User: What is the target, and where does the binder sit on it?

Reply: It is the carrier domain of chalcone synthase cfoA from Aspergillus candidus. The site is mostly helical, with a few loop residues, and mixes hydrophobic and polar side chains. The structures and all changes in binding are predictions, not measurements.

User: The target sequence is: NRHDTLLGLVRDEIAAVLGYQGQDMLPDQRLDDLGFDSFTSVMLTNRLRVLTGLSYLPVTLALDYDTTTALVEYLLPRI

The starting nanobody, numbered sequentially along its chain, is: QVQLQESGGGLVQAGGSLRLSCATSTHIPSDIVMAWFRQAPGKEREFVAVLAWKFDFIDYANSVKNRFTISRDNAKNTVYLQMNSLKPEDTAVYYCAAVSLNAPGGGRPGIDNWGQGTQVTVSS

Modelled complex:
Amino acid sequence: NRHDTLLGLVRDEIAAVLGYQGQDMLPDQRLDDLGFDSFTSVMLTNRLRVLTGLSYLPVTLALDYDTTTALVEYLLPRI
Amino acid sequence: QVQLQESGGGLVQAGGSLRLSCATSTHIPSDIVMAWFRQAPGKEREFVAVLAWKFDFIDYANSVKNRFTISRDNAKNTVYLQMNSLKPEDTAVYYCAAVSLNAPGGGRPGIDNWGQGTQVTVSS
Repeated sequence: NRHDTLLGLVRDEIAAVLGYQGQDMLPDQRLDDLGFDSFTSVMLTNRLRVLTGLSYLPVTLALDYDTTTALVEYLLPRI
Repeated sequence: QVQLQESGGGLVQAGGSLRLSCATSTHIPSDIVMAWFRQAPGKEREFVAVLAWKFDFIDYANSVKNRFTISRDNAKNTVYLQMNSLKPEDTAVYYCAAVSLNAPGGGRPGIDNWGQGTQVTVSS
């Protein structure tokens, strides 16, 4: 389903930003606990803009929606 | 690729100020994200400040908030880090980094664009 597909895609983008260290992350685990900072949050938002085609995504997206689940819930109704 | 050269480091007393410069080899397009990182001896490199000018976004590590200011001067192709109220804990090699949001060939930006670093030493 669309939710599970997007969850997997967003997780992959988070893992790419973190390198291989994000491979075992849980969808409700906080990104800042995984080692995200404002730089990696900007990079993730850019990757999500490319992934979804939503050019208007705020650069603060991953600061405000700080789990994989929260990002998916934000993105899903907009695609 | 933007080539980067940091300068402005040195020895300063606690409470003092320094301004670091990161000169770029070309004009800094608005879609470039600029950042400062630092690495103290025996520690991992840590985030200090980010400037994403296209998005009107600046942020800082909590340990430096209200003491450090990142800025850019497009006429000089330079990004600055103004460091005030310096503490011995700020002692580190400081690196600037640049990442293109619109990288050619697929739009996958990297963080391989580091300068060589500039040493900041804060004495007590």

What does D to T at position 59 do?

Reply: In CDR2, D59 packs against the target's S38 and hydrogen bonds to it. Threonine is predicted to weaken binding greatly, and no reliable pose emerges. It is uncharged and branches close to the backbone, so it probably cannot reproduce the carboxylate's bond.

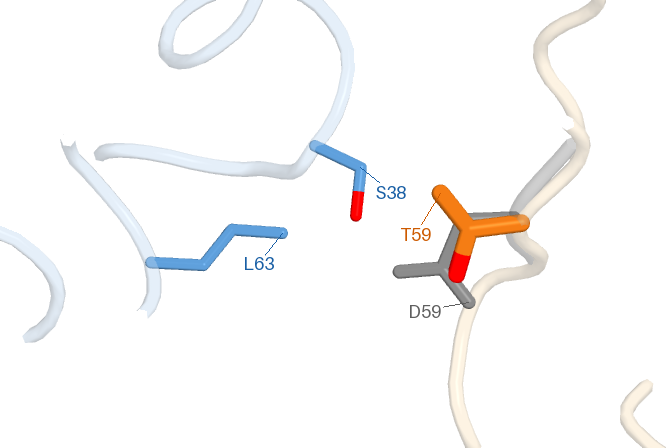
D to T at 59 on the template's pose near S38 and L63, with the old side chain gray, the new one orange and target residues blue. In every panel, a dashed line is a polar contact in that particular model; only those that persist from model to model count as bonds in the text.

User: The template, the best design so far, is still the starting one. What about F to Y at position 55?

Reply: F55, in CDR2, rests on the target's R49 and V59. The modelled interaction is about as strong with tyrosine, so the template stays. The ring keeps both contacts, adds the target's V42, and hydrogen bonds to N46 and R49. Those bonds may only repay the cost of taking polar groups away from water.

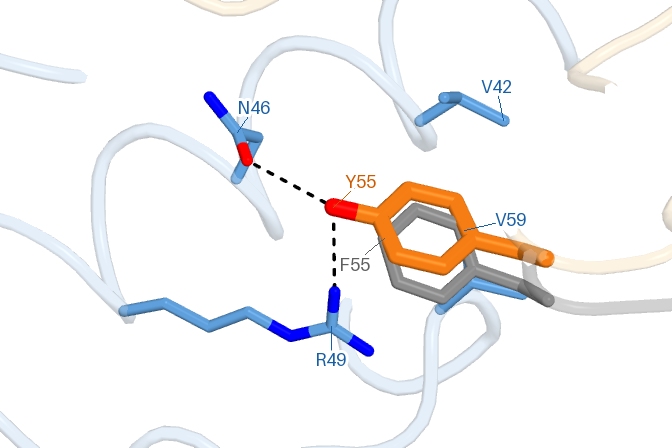
F to Y at 55, with the target's V42, N46, R49 and V59.

User: And L to N at position 101?

Reply: This CDR3 leucine lies against the target's N46. The variant is predicted to bind more weakly. Asparagine still touches N46, but probably offers a poorer packing surface and costs more to bury.

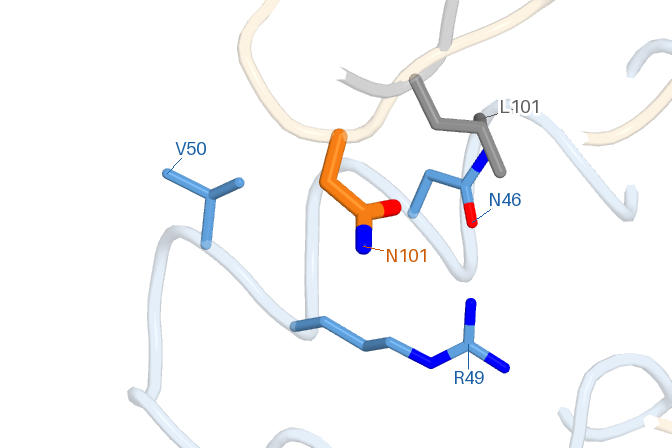
L to N at 101, with the target's N46, R49 and V50.

User: What happens with F to L at position 57?

Reply: F57, in CDR2, covers the target's V42, V59, T60 and L63. The modelled interaction gets much weaker, and the binder cannot be placed with confidence. Leucine is hydrophobic too, but likely lacks the breadth to span this patch.

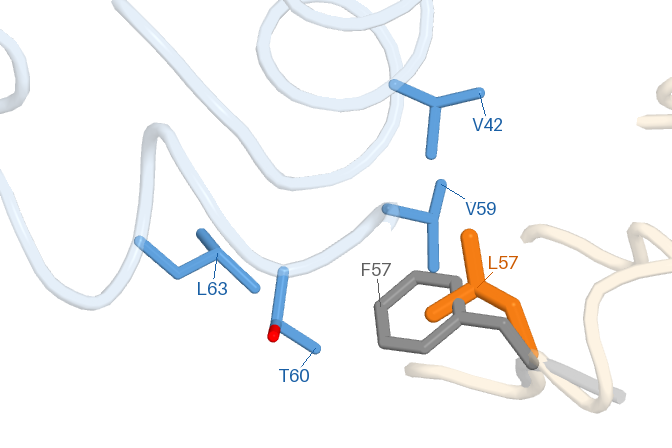
F to L at 57 on the template's pose, with the target's V42, V59, T60 and L63.

User: How about F to N at position 57?

Reply: This replaces the same ring over the same largely nonpolar patch. Predicted binding is far weaker, again without a dependable pose. A small polar amide presumably supplies neither the area nor the hydrophobicity.

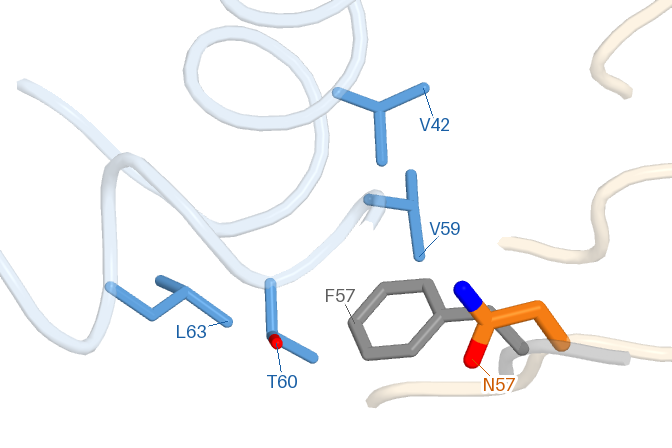
F to N at 57 on the template's pose, with the target's V42, V59, T60 and L63.

User: What of D to L at position 59?

Reply: The aspartate is the hydrogen-bond partner of the target's S38. With leucine the nanobody is predicted to bind much more weakly, and its placement is uncertain. The shapes are similar, but leucine's side chain cannot hydrogen bond, which suggests that chemistry matters here.

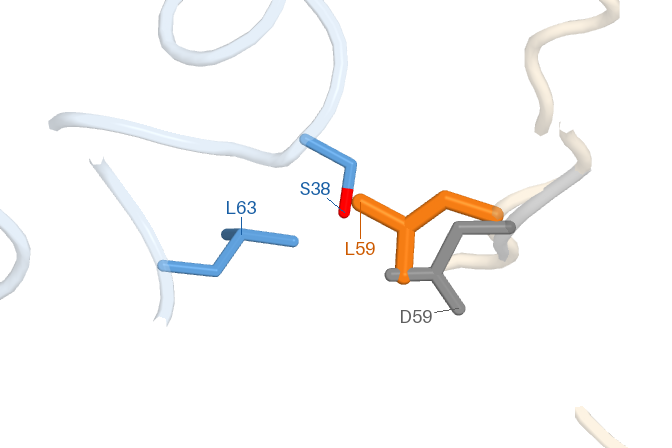
D to L at 59 on the template's pose, near the target's S38 and L63.

User: What does V to M at position 99 do?

Reply: V99, in CDR3, touches the target's F39 and M43. Methionine is predicted to weaken binding. The pose shifts, and the new side chain meets V42 and M43 but leaves F39. Its extra length may push the binder out of a close fit.

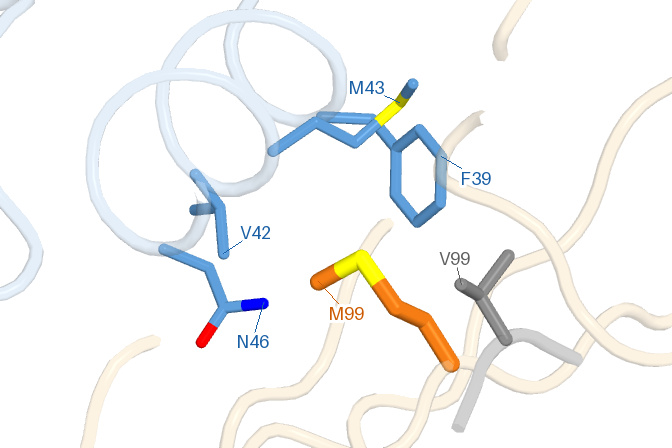
V to M at 99, with the target's F39, V42, M43 and N46.

User: And V to Y at position 50?

Reply: The binder's V50, in CDR2, sits against the target's S38 and F39. The modelled interaction gets far weaker, with no trustworthy pose. There is probably too little room for a ring at this central spot.

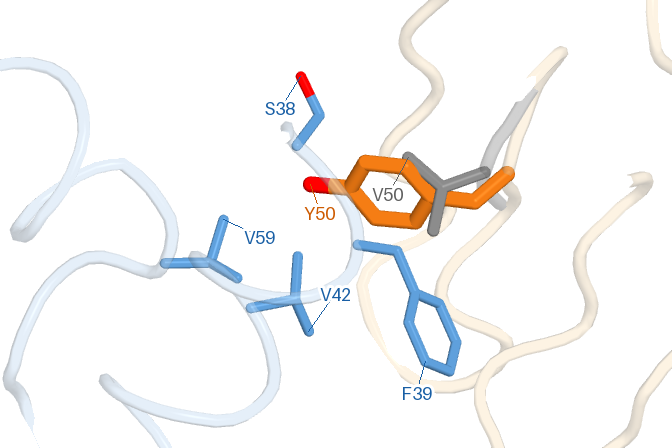
V to Y at 50 on the template's pose, with the target's S38, F39, V42 and V59.

User: How does I to P at position 111 fare?

Reply: I111, in CDR3, contacts the target's F39. The proline variant is predicted to bind more tightly and becomes the template. Proline itself makes no lasting contact with the target, but the binder's R108 gains a backbone-to-backbone hydrogen bond with the target's V17. Proline restricts the backbone, so it may hold CDR3 in a shape that suits this bond.

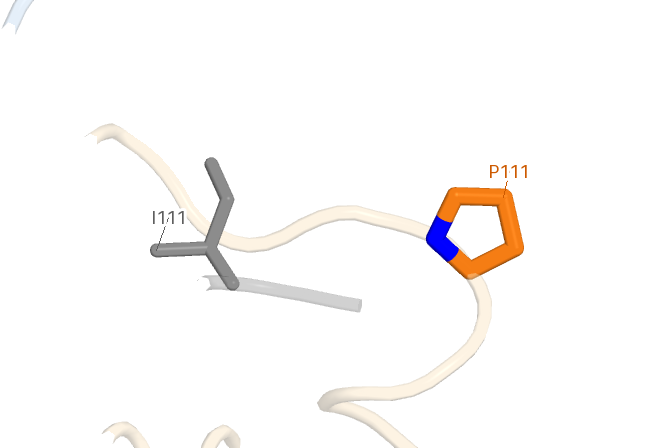
I to P at 111, with the old binder laid onto the new pose and no target residue near enough to draw.

User: On that template, what about V to L at position 33?

Reply: V33, in CDR1, leans on the target's F39. Here the modelled interaction gets weaker. Leucine reaches F39, V42 and M43, yet the binder's A52 loses its contact with V42. The larger residue seems to disturb neighbouring packing, so touching more is not necessarily fitting better.

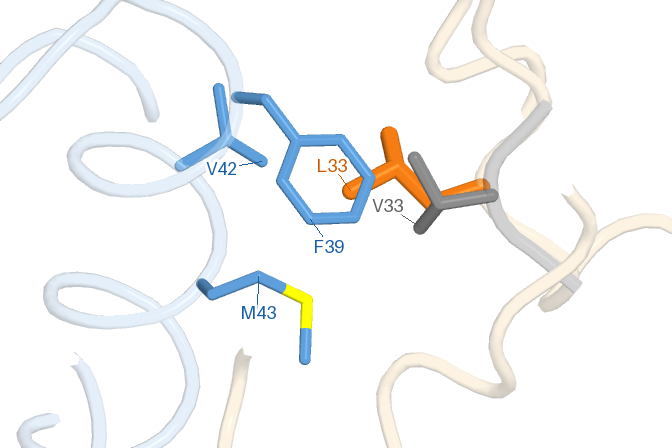
V to L at 33, with the target's F39, V42 and M43.

User: What follows from G to Y at position 107?

Reply: This CDR3 glycine only grazes the target's A16, V17 and F39. The substitution is predicted to weaken binding. Tyrosine packs against V17, M43 and R47, but the backbone bond from the binder's R108 to V17 disappears. The loop may need glycine's small size or flexibility here.

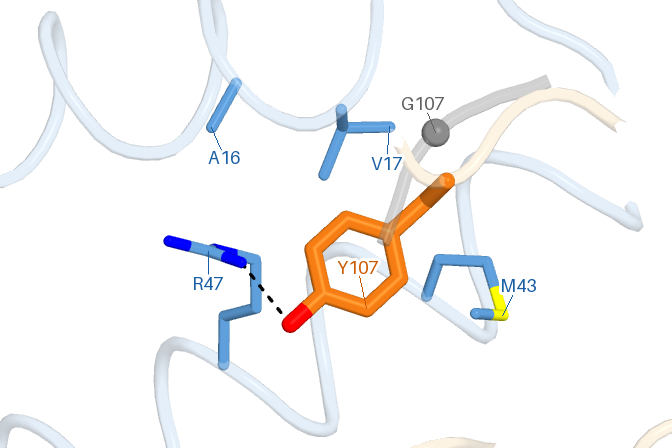
G to Y at 107, with the target's A16, V17, M43 and R47.

User: And G to I at position 106?

Reply: G106, also in CDR3, brushes the target's V17, M43 and R47. Predicted binding is essentially unchanged, and the template keeps glycine. Isoleucine only skims M43 and R47, and the binder's R108 again loses its bond to V17. The contacts do not explain why that loss is tolerated here.

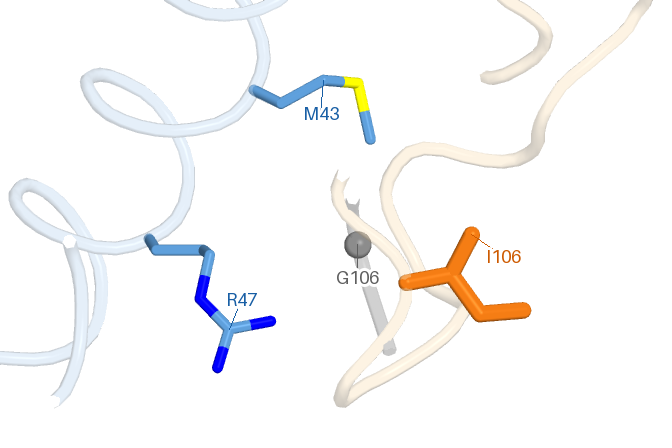
G to I at 106, with the target's M43 and R47.

User: What does A to G at position 35 do?

Reply: A35, in CDR1, presses its methyl group against the target's F39. The modelled interaction gets stronger, so this glycine joins P111 in the template. It hardly touches F39, while the backbone of the binder's G106 gains a hydrogen bond to the target's R47. Removing the methyl may give F39 room and let the binder settle closer.

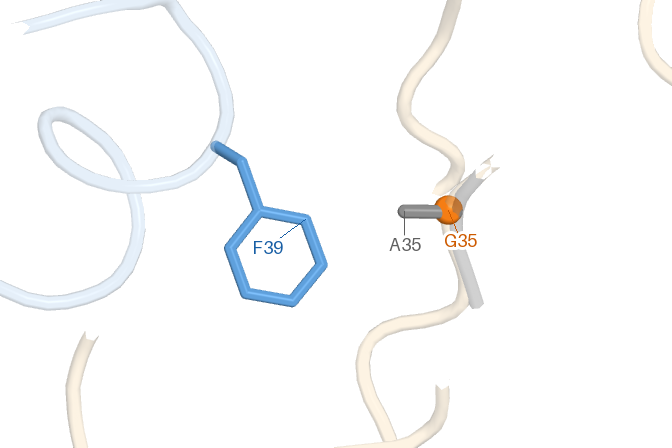
A to G at 35, with the target's F39.

User: What about V to P at position 99?

Reply: The valine contacts the target's F39 and M43. With proline, the design is predicted to bind far more weakly. Both contacts remain, but the binder's L101 loses its packing against M43. Proline lacks a backbone NH and may distort the base of CDR3.

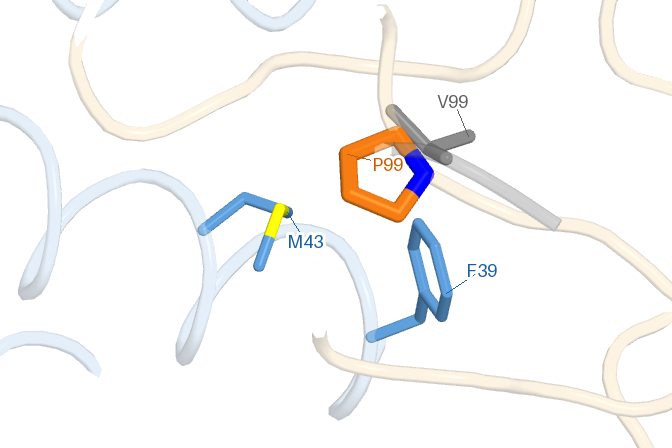
V to P at 99, with the target's F39 and M43.

User: And G to L at position 35?

Reply: The binder's G35 is only lightly in touch with the target's F39. Leucine is predicted to weaken binding sharply. It packs against F39, but the binder's F37 loses F39, and its V33 and V99 lose the target's M43. Leucine likely fills space that F39 needs, consistent with glycine outperforming alanine.

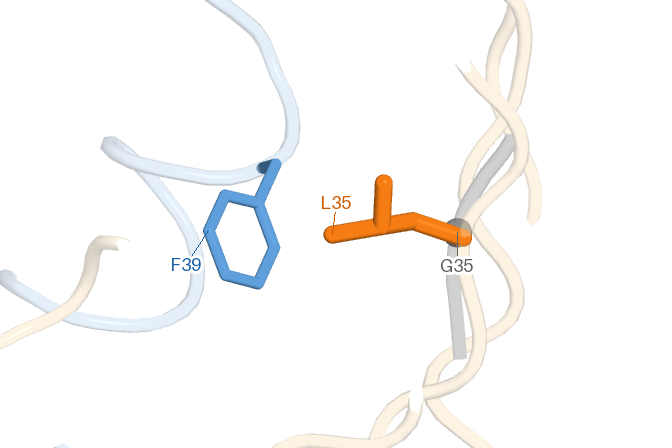
G to L at 35, with the target's F39.

User: What happens with D to N at position 59?

Reply: D59 still hydrogen bonds to the target's S38 in the template. The modelled interaction gets much weaker. The binder takes a different pose, with asparagine bonding to the backbone of the target's T52 and touching I79. Since asparagine nearly matches aspartate in shape, the negative charge probably matters.

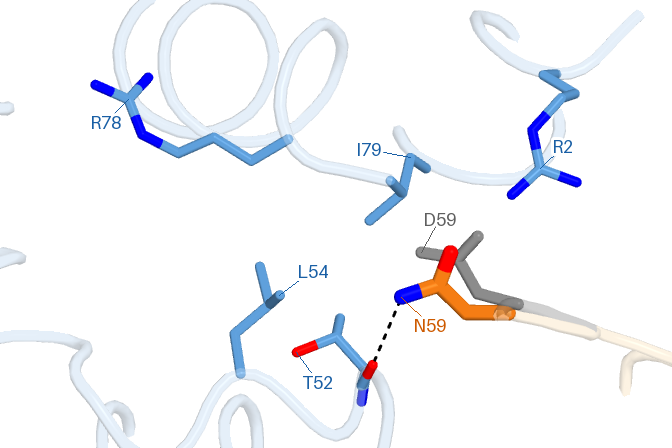
D to N at 59, with the old binder laid onto the new pose near the target's R2, T52, L54, R78 and I79.

User: How about D to R at position 59?

Reply: Again the outgoing residue is the aspartate bonded to the target's S38. A large weakening of binding is predicted. Arginine touches S38 without the hydrogen bond, and the binder also loses V99's contact with M43 and G106's bond to R47. S38 lies at the start of a helix, an environment that generally suits negative charge, which could help explain why all four replacements fare poorly.

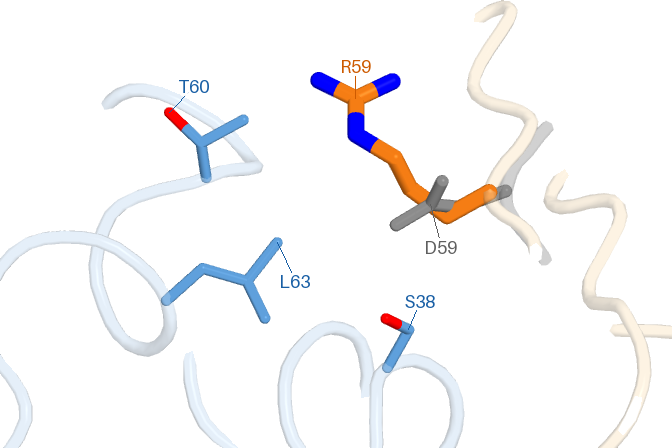
D to R at 59, with the target's S38, T60 and L63.

User: And F to I at position 57?

Reply: In this template F57 spans the target's V42, V59 and T60. The variant is predicted to bind much more weakly. Isoleucine reaches only V59, and three CDR3 contacts go: V99 with the target's M43, G106 with R47, and R108 with V17. As with leucine and asparagine, losing the broad ring appears to unsettle the whole interface.

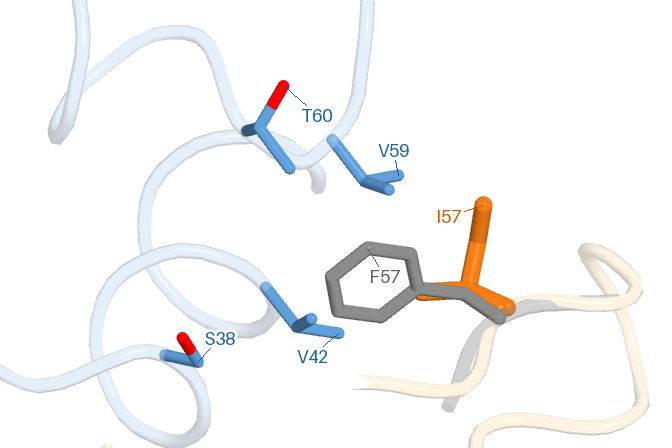
F to I at 57, with the target's S38, V42, V59 and T60.

User: Which design is best overall?

Reply: The one with I to P at position 111 and A to G at position 35. It is predicted to bind much more tightly than the starting nanobody, with moderate confidence in the modelled interface.

Its sequence is: QVQLQESGGGLVQAGGSLRLSCATSTHIPSDIVMGWFRQAPGKEREFVAVLAWKFDFIDYANSVKNRFTISRDNAKNTVYLQMNSLKPEDTAVYYCAAVSLNAPGGGRPGPDNWGQGTQVTVSS

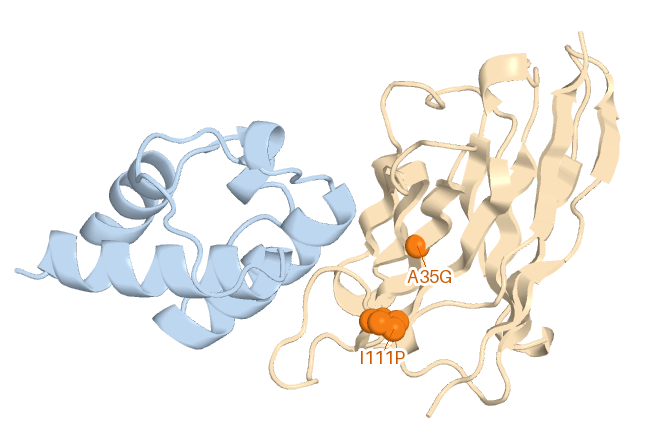
The final complex, with the target pale blue, the binder pale orange and the substituted positions as orange spheres.

User: What does this target want from a binder?

Reply: The predictions favor a close-fitting hydrophobic pocket around the target's F39, lined by the binder's V33, F37, F47, V50, V99 and P109, with glycine at 35 leaving room. They favor aspartate at 59 for the target's S38, and a broad aromatic ring at 57 over the target's V42, V59 and T60. Phenylalanine and tyrosine serve about equally at 55, while leucine outdoes asparagine at 101, beside the target's M43 and N46. In CDR3, they favor proline at 111 and glycine at 107, in a loop whose backbone bonds to the target's V17, N46 and R47.

The changes they weigh against are added bulk at binder positions 33, 35, 50, 99 or 107, proline at 99, and loss of the ring at 57 or the carboxylate at 59.